A phenylalanine on a helix of the ribonuclease P protein component from Sulfuriferula lay at the heart of this binding site, offering a nonpolar surface among lysines and arginines. A 67-residue minibinder was varied against it in a ranked series, with each round of mutations made on the best design so far, the incumbent. Nothing here was measured: the structures were predicted, and every statement about binding was inferred from them.

Target sequence: MNIRYTFPRSCRLLKTDEYSSVFNFRCGKTGQYLNIYAKPNIENSSARLGIVVGKKQLRTAVARNLAKRVVRDMFRLHRNELPNLDYIVRINKPFTKDESNVVRNELILLFKKSKRCLDS

Starting binder: PPEEEFSPQGVANLRALVRQMAREVVARYPDTPEVRRLKRQAERAQRGDADALFDAFEALDEWEEAQ

This is the structural model for those sequences.
């Protein structure tokens, strides 16, 4: 069985009202590097992801691109296991490539914690 | 690309949400040093950038969850 680990456009939050709808749901979990917010999506068949990067904290394009890649990679790898939630991940703290595994583990924990947003 | 920046309308929506959250905290809880700090942070964020609004949003949300 071939498991697809793609990140298609349909799995991305692109519109402003989609981001605002998630924030208005007020279900968030915090980590050292990342905050995650989630809202049940009743109109879609799969999890979706939006990313917000703190420009003040991540001041270089290299830092911002690394952070976005790590978050997208982890979402892509776990997408088929995630519940039907719209996720926003805000990146609050820069990290180096050497720190990427710590951030990946944090995101796994945040995905697990965010399952509670299904019960709200 | 547009998805790399939080849109101006998204910032405006977040600004309104932070204002409402701060009003709710002030209305529901005693006027403690912590509530005053959150109110001041939210007020400063109204004059700040998107990062300031996110910081205030997260502070208000985390504090209320802990109650």
């Amino acid at each position: 069985m071939n498991i697809r680990y793609t990140f298609p456009r349909s799995c991305r939050l692109l519109k402003t009202d989609e981001y605002s709808s998630v924030f208005n749901f007020r279900c968030g979990k915090t980590g050292q590097y990342l905050n995650i917010y989630a809202k049940p999506n009743i109109e879609n068949s799969s999890a979706r992801l939006g990313i917000v990067v703190g420009k003040k904290q991540l001041r270089t394009a290299v830092a911002r691109n690394l952070a976005k890649r790590v978050v997208r990679d982890m979402f892509r790898l776990h997408r088929n296991e995630l519940p039907n939630l719209d996720y926003i991940v805000r990146i609050n703290k820069p990290f180096t490539k050497d720190e990427s595994n710590v951030v990946r583990n944090e995101l796994i924990l945040l995905f697990k914690k965010s399952k509670r947003c299904l019960d709200s | 690309p547009p998805e790399e920046e939080f849109s101006p309308q998204g910032v405006a929506n977040l600004r309104a949400l932070v204002r409402q959250m701060a009003r709710e905290v002030v209305a529901r809880y005693p006027d403690t040093p912590e509530v005053r700090r959150l109110k001041r942070q939210a007020e400063r964020a109204q004059r700040g950038d998107a990062d300031a609004l996110f910081d205030a949003f997260e502070a208000l949300d985390e504090w209320e969850e802990a109650q």

That phenylalanine, target F23, was surrounded by binder F6 from the N-terminal loop, L17 from helix 1, and F54 and F57 from helix 3. Nearby, target R90 projected from a strand and formed salt bridges with binder D51, D55 and E58.

The first round combined Q9K in helix 1 with E62D in helix 3. Binder Q9 had rested against target T16, and E62 had hydrogen-bonded to target T30. The modelled interaction became much weaker, and the starting design stayed. No reliable pose emerged from which to read contacts. Added positive charge near a basic target or the shorter reach of aspartate could have been responsible.

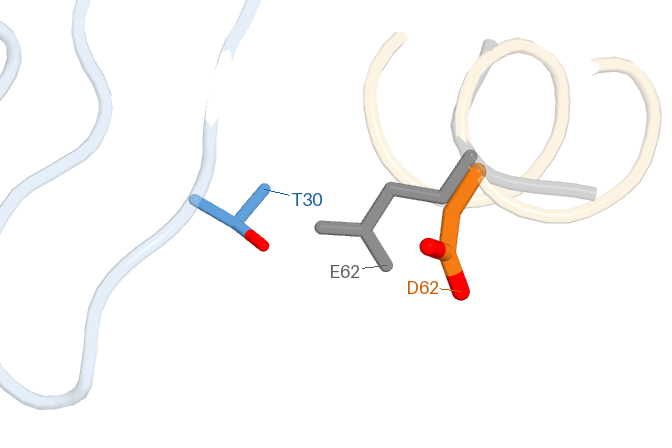
E62D near target T30, overlaid on the earlier pose, with the old side chain gray, the new one orange and target residues blue. Dashes in these pictures mark polar contacts in a single prediction; some don't hold up in repeat predictions, and the text doesn't count them.

Round two tried N13S alone, at a helix 1 asparagine that touched and hydrogen-bonded to target S20. This greatly weakened the modelled interaction, and the binder could not be placed with confidence. Serine can also form hydrogen bonds, but it is shorter, so this contact may have depended on the reach and geometry of the amide.

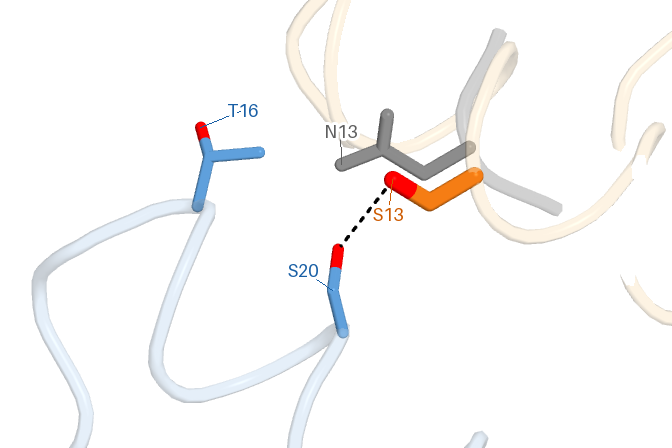
N13S with target T16 and S20.

In round three, N13Y replaced the same partner of target S20, while D49E lengthened a loop residue that only grazed target K56. The modelled interaction was far weaker than the incumbent's, with no dependable pose. Tyrosine may have been too bulky for a space that suited asparagine, although the loop mutation could also have contributed.

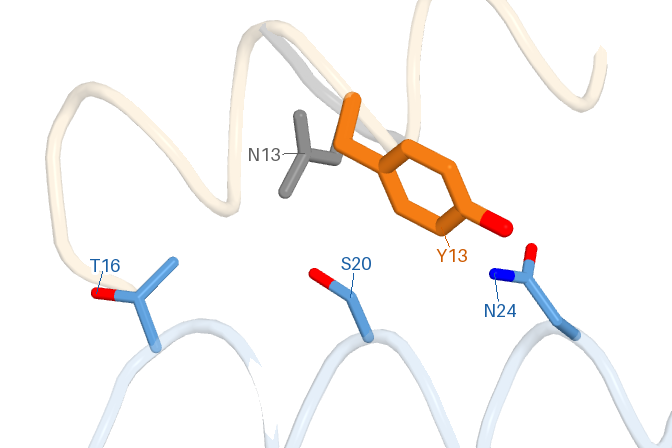
N13Y overlaid on the earlier pose, with target T16, S20 and N24.

Round four made L17R in helix 1, where the leucine lay against target F23 and N24. A much weaker modelled interaction followed, and the arrangement of the chains became uncertain. Arginine probably made a poor cover for the aromatic ring, and it would also have brought positive charge close to target R26.

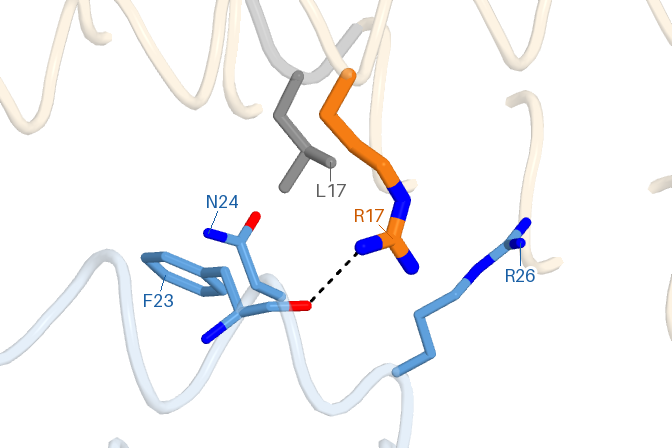
L17R with target F23, N24 and R26.

Round five changed a helix 1 residue that had no consistent contact with the target, through R28Q. The modelled interaction weakened sharply, leaving no trustworthy pose. The interface contacts did not explain this. An effect on the binder's own fold was possible, but remained a guess.

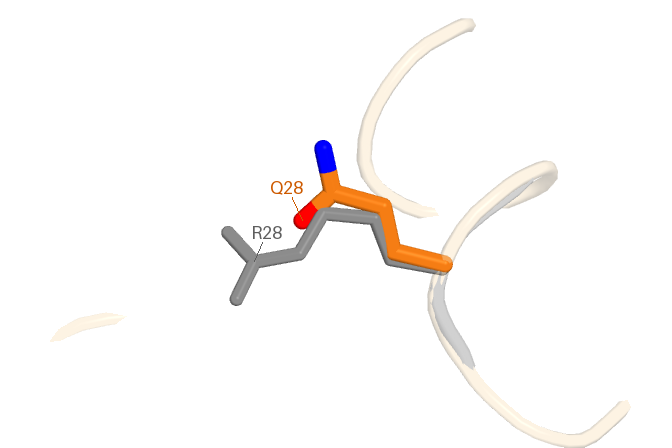
R28Q overlaid on the earlier pose, with no target residue near enough to draw.

Round six introduced D51R in helix 3. Besides pairing with target R90, the aspartate had nestled against the target loop at G54 and K56 and hydrogen-bonded to the backbone of K55 and K56. The modelled interaction came out far weaker, without a settled pose. A carboxylate can accept hydrogen bonds from backbone amides while balancing a positive charge; arginine likely lost both roles and added repulsion.

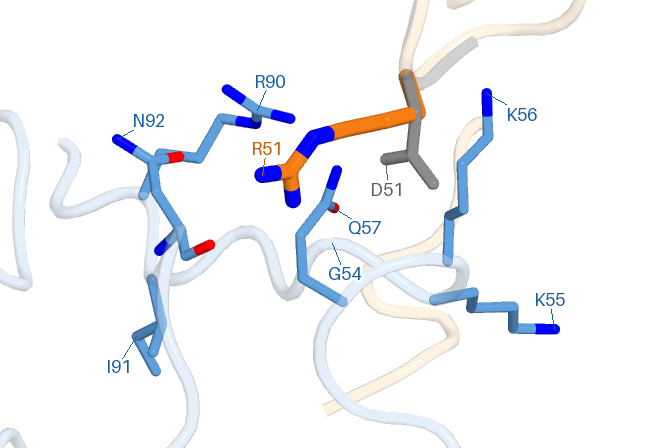
D51R overlaid on the earlier pose, near target G54, K55, K56 and R90.

Round seven shortened two neighbours in helix 3 with F57V and E58D. Binder F57 had contacted target F23 and Y37, while E58 had hydrogen-bonded to target N35 and Y37 and paired with R90. Together the mutations made the modelled interaction much weaker, and no new contacts could be assigned. Valine is smaller than phenylalanine and less suited to a helix, which offered a plausible cause, but neither mutation was isolated.

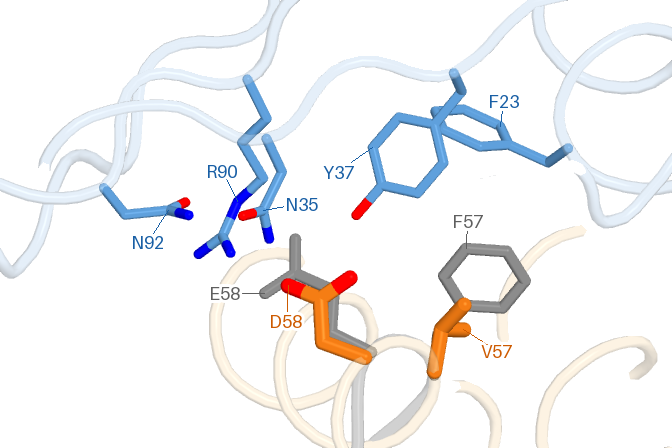
F57V and E58D overlaid on the earlier pose, near target F23, N35, Y37 and R90.

In round eight, F54Y altered a ring that sat against target F23, V52 and R90, and D55G removed a side chain that paired with R90. The modelled interaction was again far weaker, and the binder's position was unresolved. A hydroxyl in a nonpolar space, a lost salt bridge or a glycine loosening helix 3 could each have played a part.

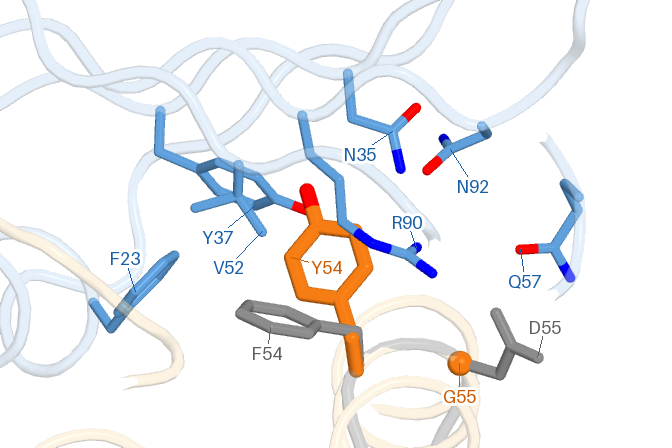
F54Y and D55G overlaid on the earlier pose, near target F23, Y37, V52 and R90.

Round nine made D61L, farther along helix 3, where the aspartate only brushed target R26 and G28. The modelled interaction became much stronger, and this variant became the incumbent. The leucine settled against target R26 and Y37. A tyrosine ring and the hydrocarbon stem of an arginine both offer nonpolar surface, so leucine probably extended the hydrophobic patch where the acid had contributed little.

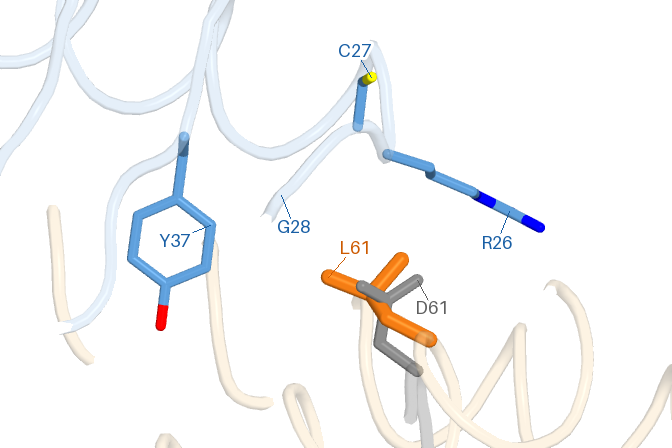
D61L with target R26, C27, G28 and Y37.

With L61 carried forward, round ten paired D51N with F57P. Binder D51 had engaged target G54, the K56 backbone and R90, and F57 had lain against target F23 and Y37. The modelled interaction weakened greatly, and no pose was convincing. Proline could have distorted helix 3 while removing an aromatic contact, and asparagine lacked the charge for a salt bridge; their shares could not be separated.

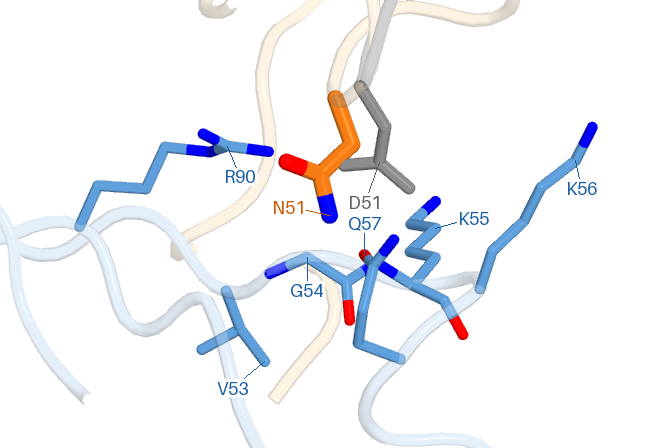
D51N overlaid on the earlier pose, near target G54, K55, K56 and R90.

Round eleven combined E4G, at a loop glutamate that formed a salt bridge with target K68, and F54L, at the ring touching target F23, V52 and R90. The modelled interaction got stronger, and both mutations joined the incumbent. Binder G4 made backbone-to-backbone hydrogen bonds with target I51 and V53, while L54 kept contact with F23 and R90 but not V52.

Elsewhere, binder E3 gained a backbone hydrogen bond with target K68 and E58 leaned on R90, whereas binder F6 and D49 lost their packing against target Y19 and K56, respectively. Glycine's flexibility may have let the loop lie along the target strand, though the gain could be credited only to the pair.

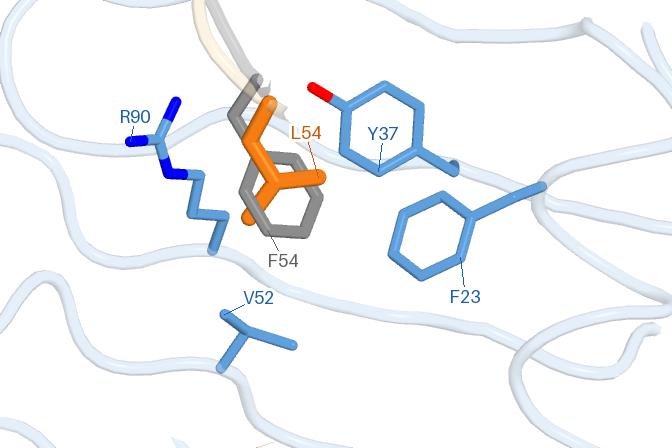
F54L with target F23, Y37, V52 and R90.

Round twelve tried E58S and E62Y. Binder E58 had engaged target N35, Y37 and R90, and E62 had touched target T30. The modelled interaction was about the same, so the incumbent stayed. Serine kept the hydrogen bonds to N35 and Y37 but lost the salt bridge, while tyrosine spread over target G28, K29 and T30 and bonded to the K29 backbone. Binder D51 gained a backbone hydrogen bond with R90, and E65 lost a salt bridge to target R116. Gains and losses may have cancelled.

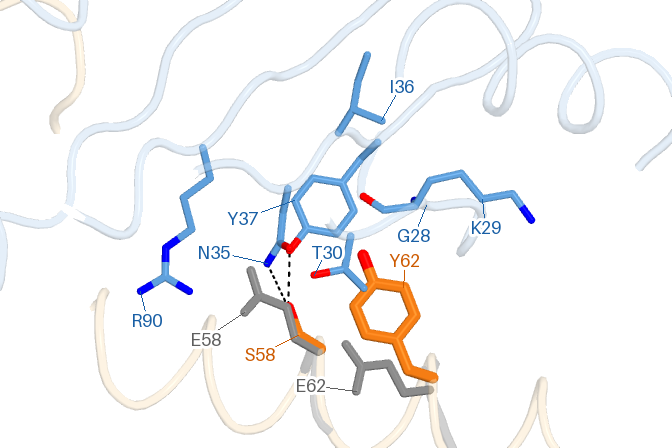
E58S and E62Y with target G28, K29, T30, N35, Y37 and R90.

Round thirteen made E62T alone, again at the glutamate resting on target T30. The strength of the modelled interaction hardly changed, and the mutation was not kept. Threonine only skimmed T30, suggesting that this contact contributed little in the incumbent.

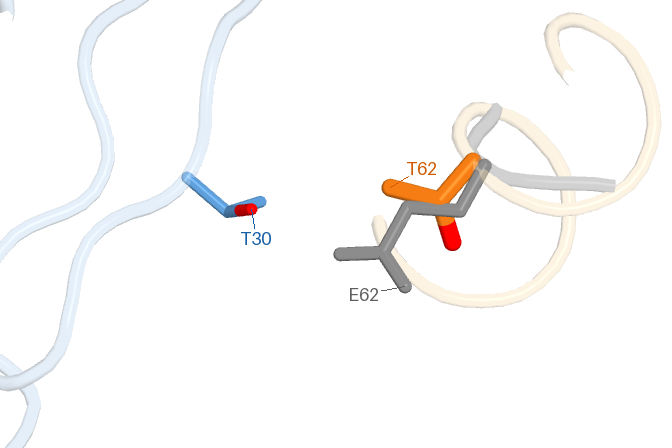
E62T with target T30.

In round fourteen, E5H replaced a loop glutamate that lay along target K55 and paired with its charge, and L54Q replaced the leucine against target F23 and R90. The result was a far weaker modelled interaction with no reliable placement. A polar amide beside F23 was one likely cost, and loss of the K55 salt bridge another.

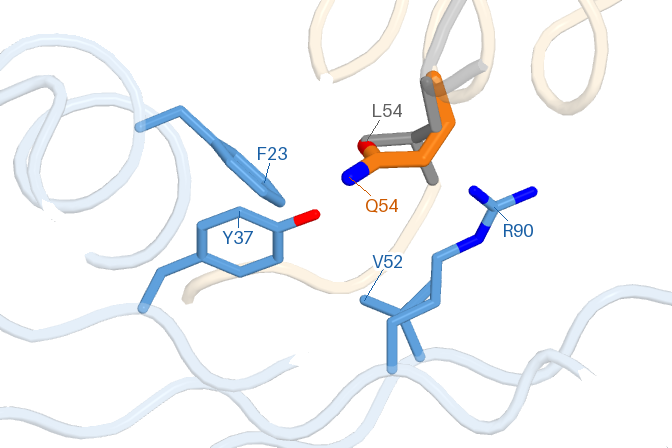
L54Q overlaid on the earlier pose, with target F23, Y37, V52 and R90.

Round fifteen made E58Q, neutralizing the glutamate that hydrogen-bonded to target N35 and Y37 and paired with R90. The modelled interaction held roughly steady, and the incumbent remained. Glutamine kept its packing and hydrogen bond with Y37 but lost N35 and R90, and binder E62 came away from target T30. Charge at position 58 thus seemed dispensable, perhaps because binder D51 and D55 still paired with R90.

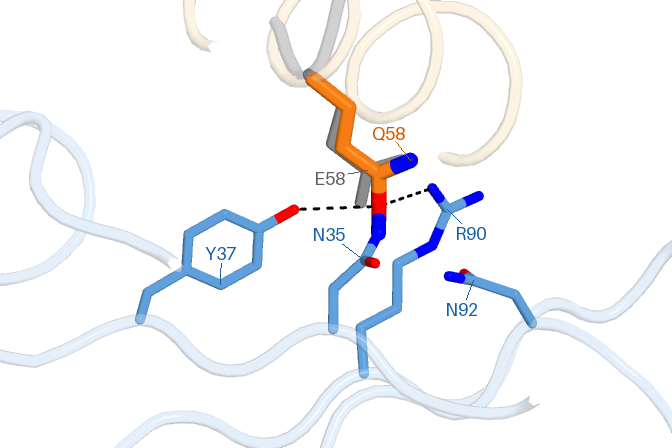
E58Q with target N35, Y37, R90 and N92.

Round sixteen brought together N13G, at the partner of target S20, and D51Y, at the aspartate holding the target's G54 to K56 loop and R90. The modelled interaction became much weaker. Glycine scarcely reached S20, and tyrosine lay across target V52, V53 and G54, bonding to the V53 backbone. The binder's N-terminal loop lost the hydrogen bonds from E3 to target K68 and from G4 to V53, along with E5's packing on K55. Tyrosine may have competed with that loop for the strand, although glycine could also have destabilized helix 1.

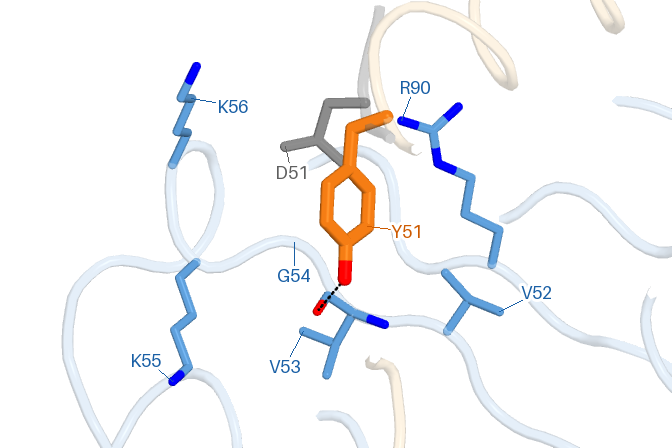
D51Y with target V52, V53, G54, K55, K56 and R90.

Round seventeen combined E24Q, at a helix 1 glutamate paired with target R26, and L54E, at the leucine touching target F23 and R90. This left the modelled interaction far weaker and the pose undetermined. Even with R90 nearby, a carboxylate was probably costly to bury beside F23, and losing the R26 salt bridge may have added to the cost.

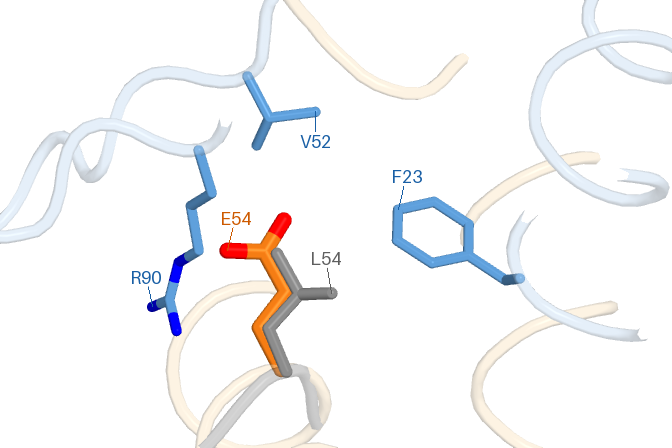
L54E overlaid on the earlier pose, with target F23, V52 and R90.

The best design overall was the incumbent from round eleven, carrying E4G, F54L and D61L. Its interface was confidently predicted, and its modelled interaction was much stronger than that of the starting design.

Final binder: PPEGEFSPQGVANLRALVRQMAREVVARYPDTPEVRRLKRQAERAQRGDADALLDAFEALLEWEEAQ

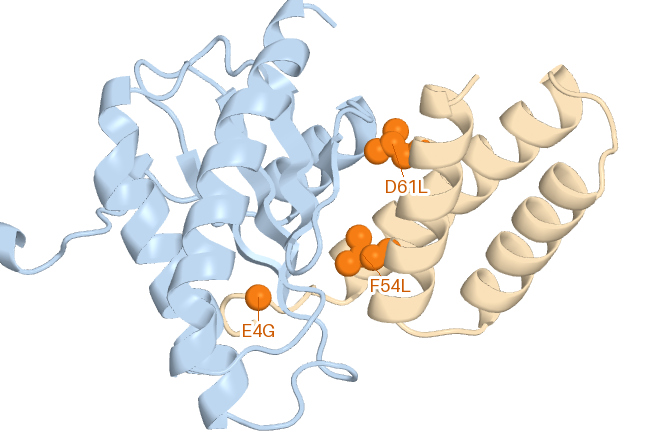
The whole final complex, with the target pale blue, the binder pale orange and side chains that differ from the start as orange spheres.

The predictions favored a binder that covered target F23 and Y37 with nonpolar side chains: F6, L17, F57, leucine or phenylalanine at 54, and leucine at 61, the only mutation to strengthen the modelled interaction by itself. Around that patch they favored asparagine at 13 for target S20, and aspartate at 51 for the target loop backbone and R90. Glycine at 4, tested only together with L54, paired its backbone with the target strand. Acids at binder positions 5, 24 and 55 met target K55, R26 and R90, though none was tested alone.

Positions 58 and 62 were more forgiving in the best design, accepting glutamine and threonine respectively, or serine and tyrosine together. The predictions disfavored arginine at 17 or 51, every replacement tried for N13 or D51 and, for unclear reasons, glutamine at 28. On the less direct evidence of paired mutations, they also argued against polar or charged side chains at 54 and against valine or proline at 57.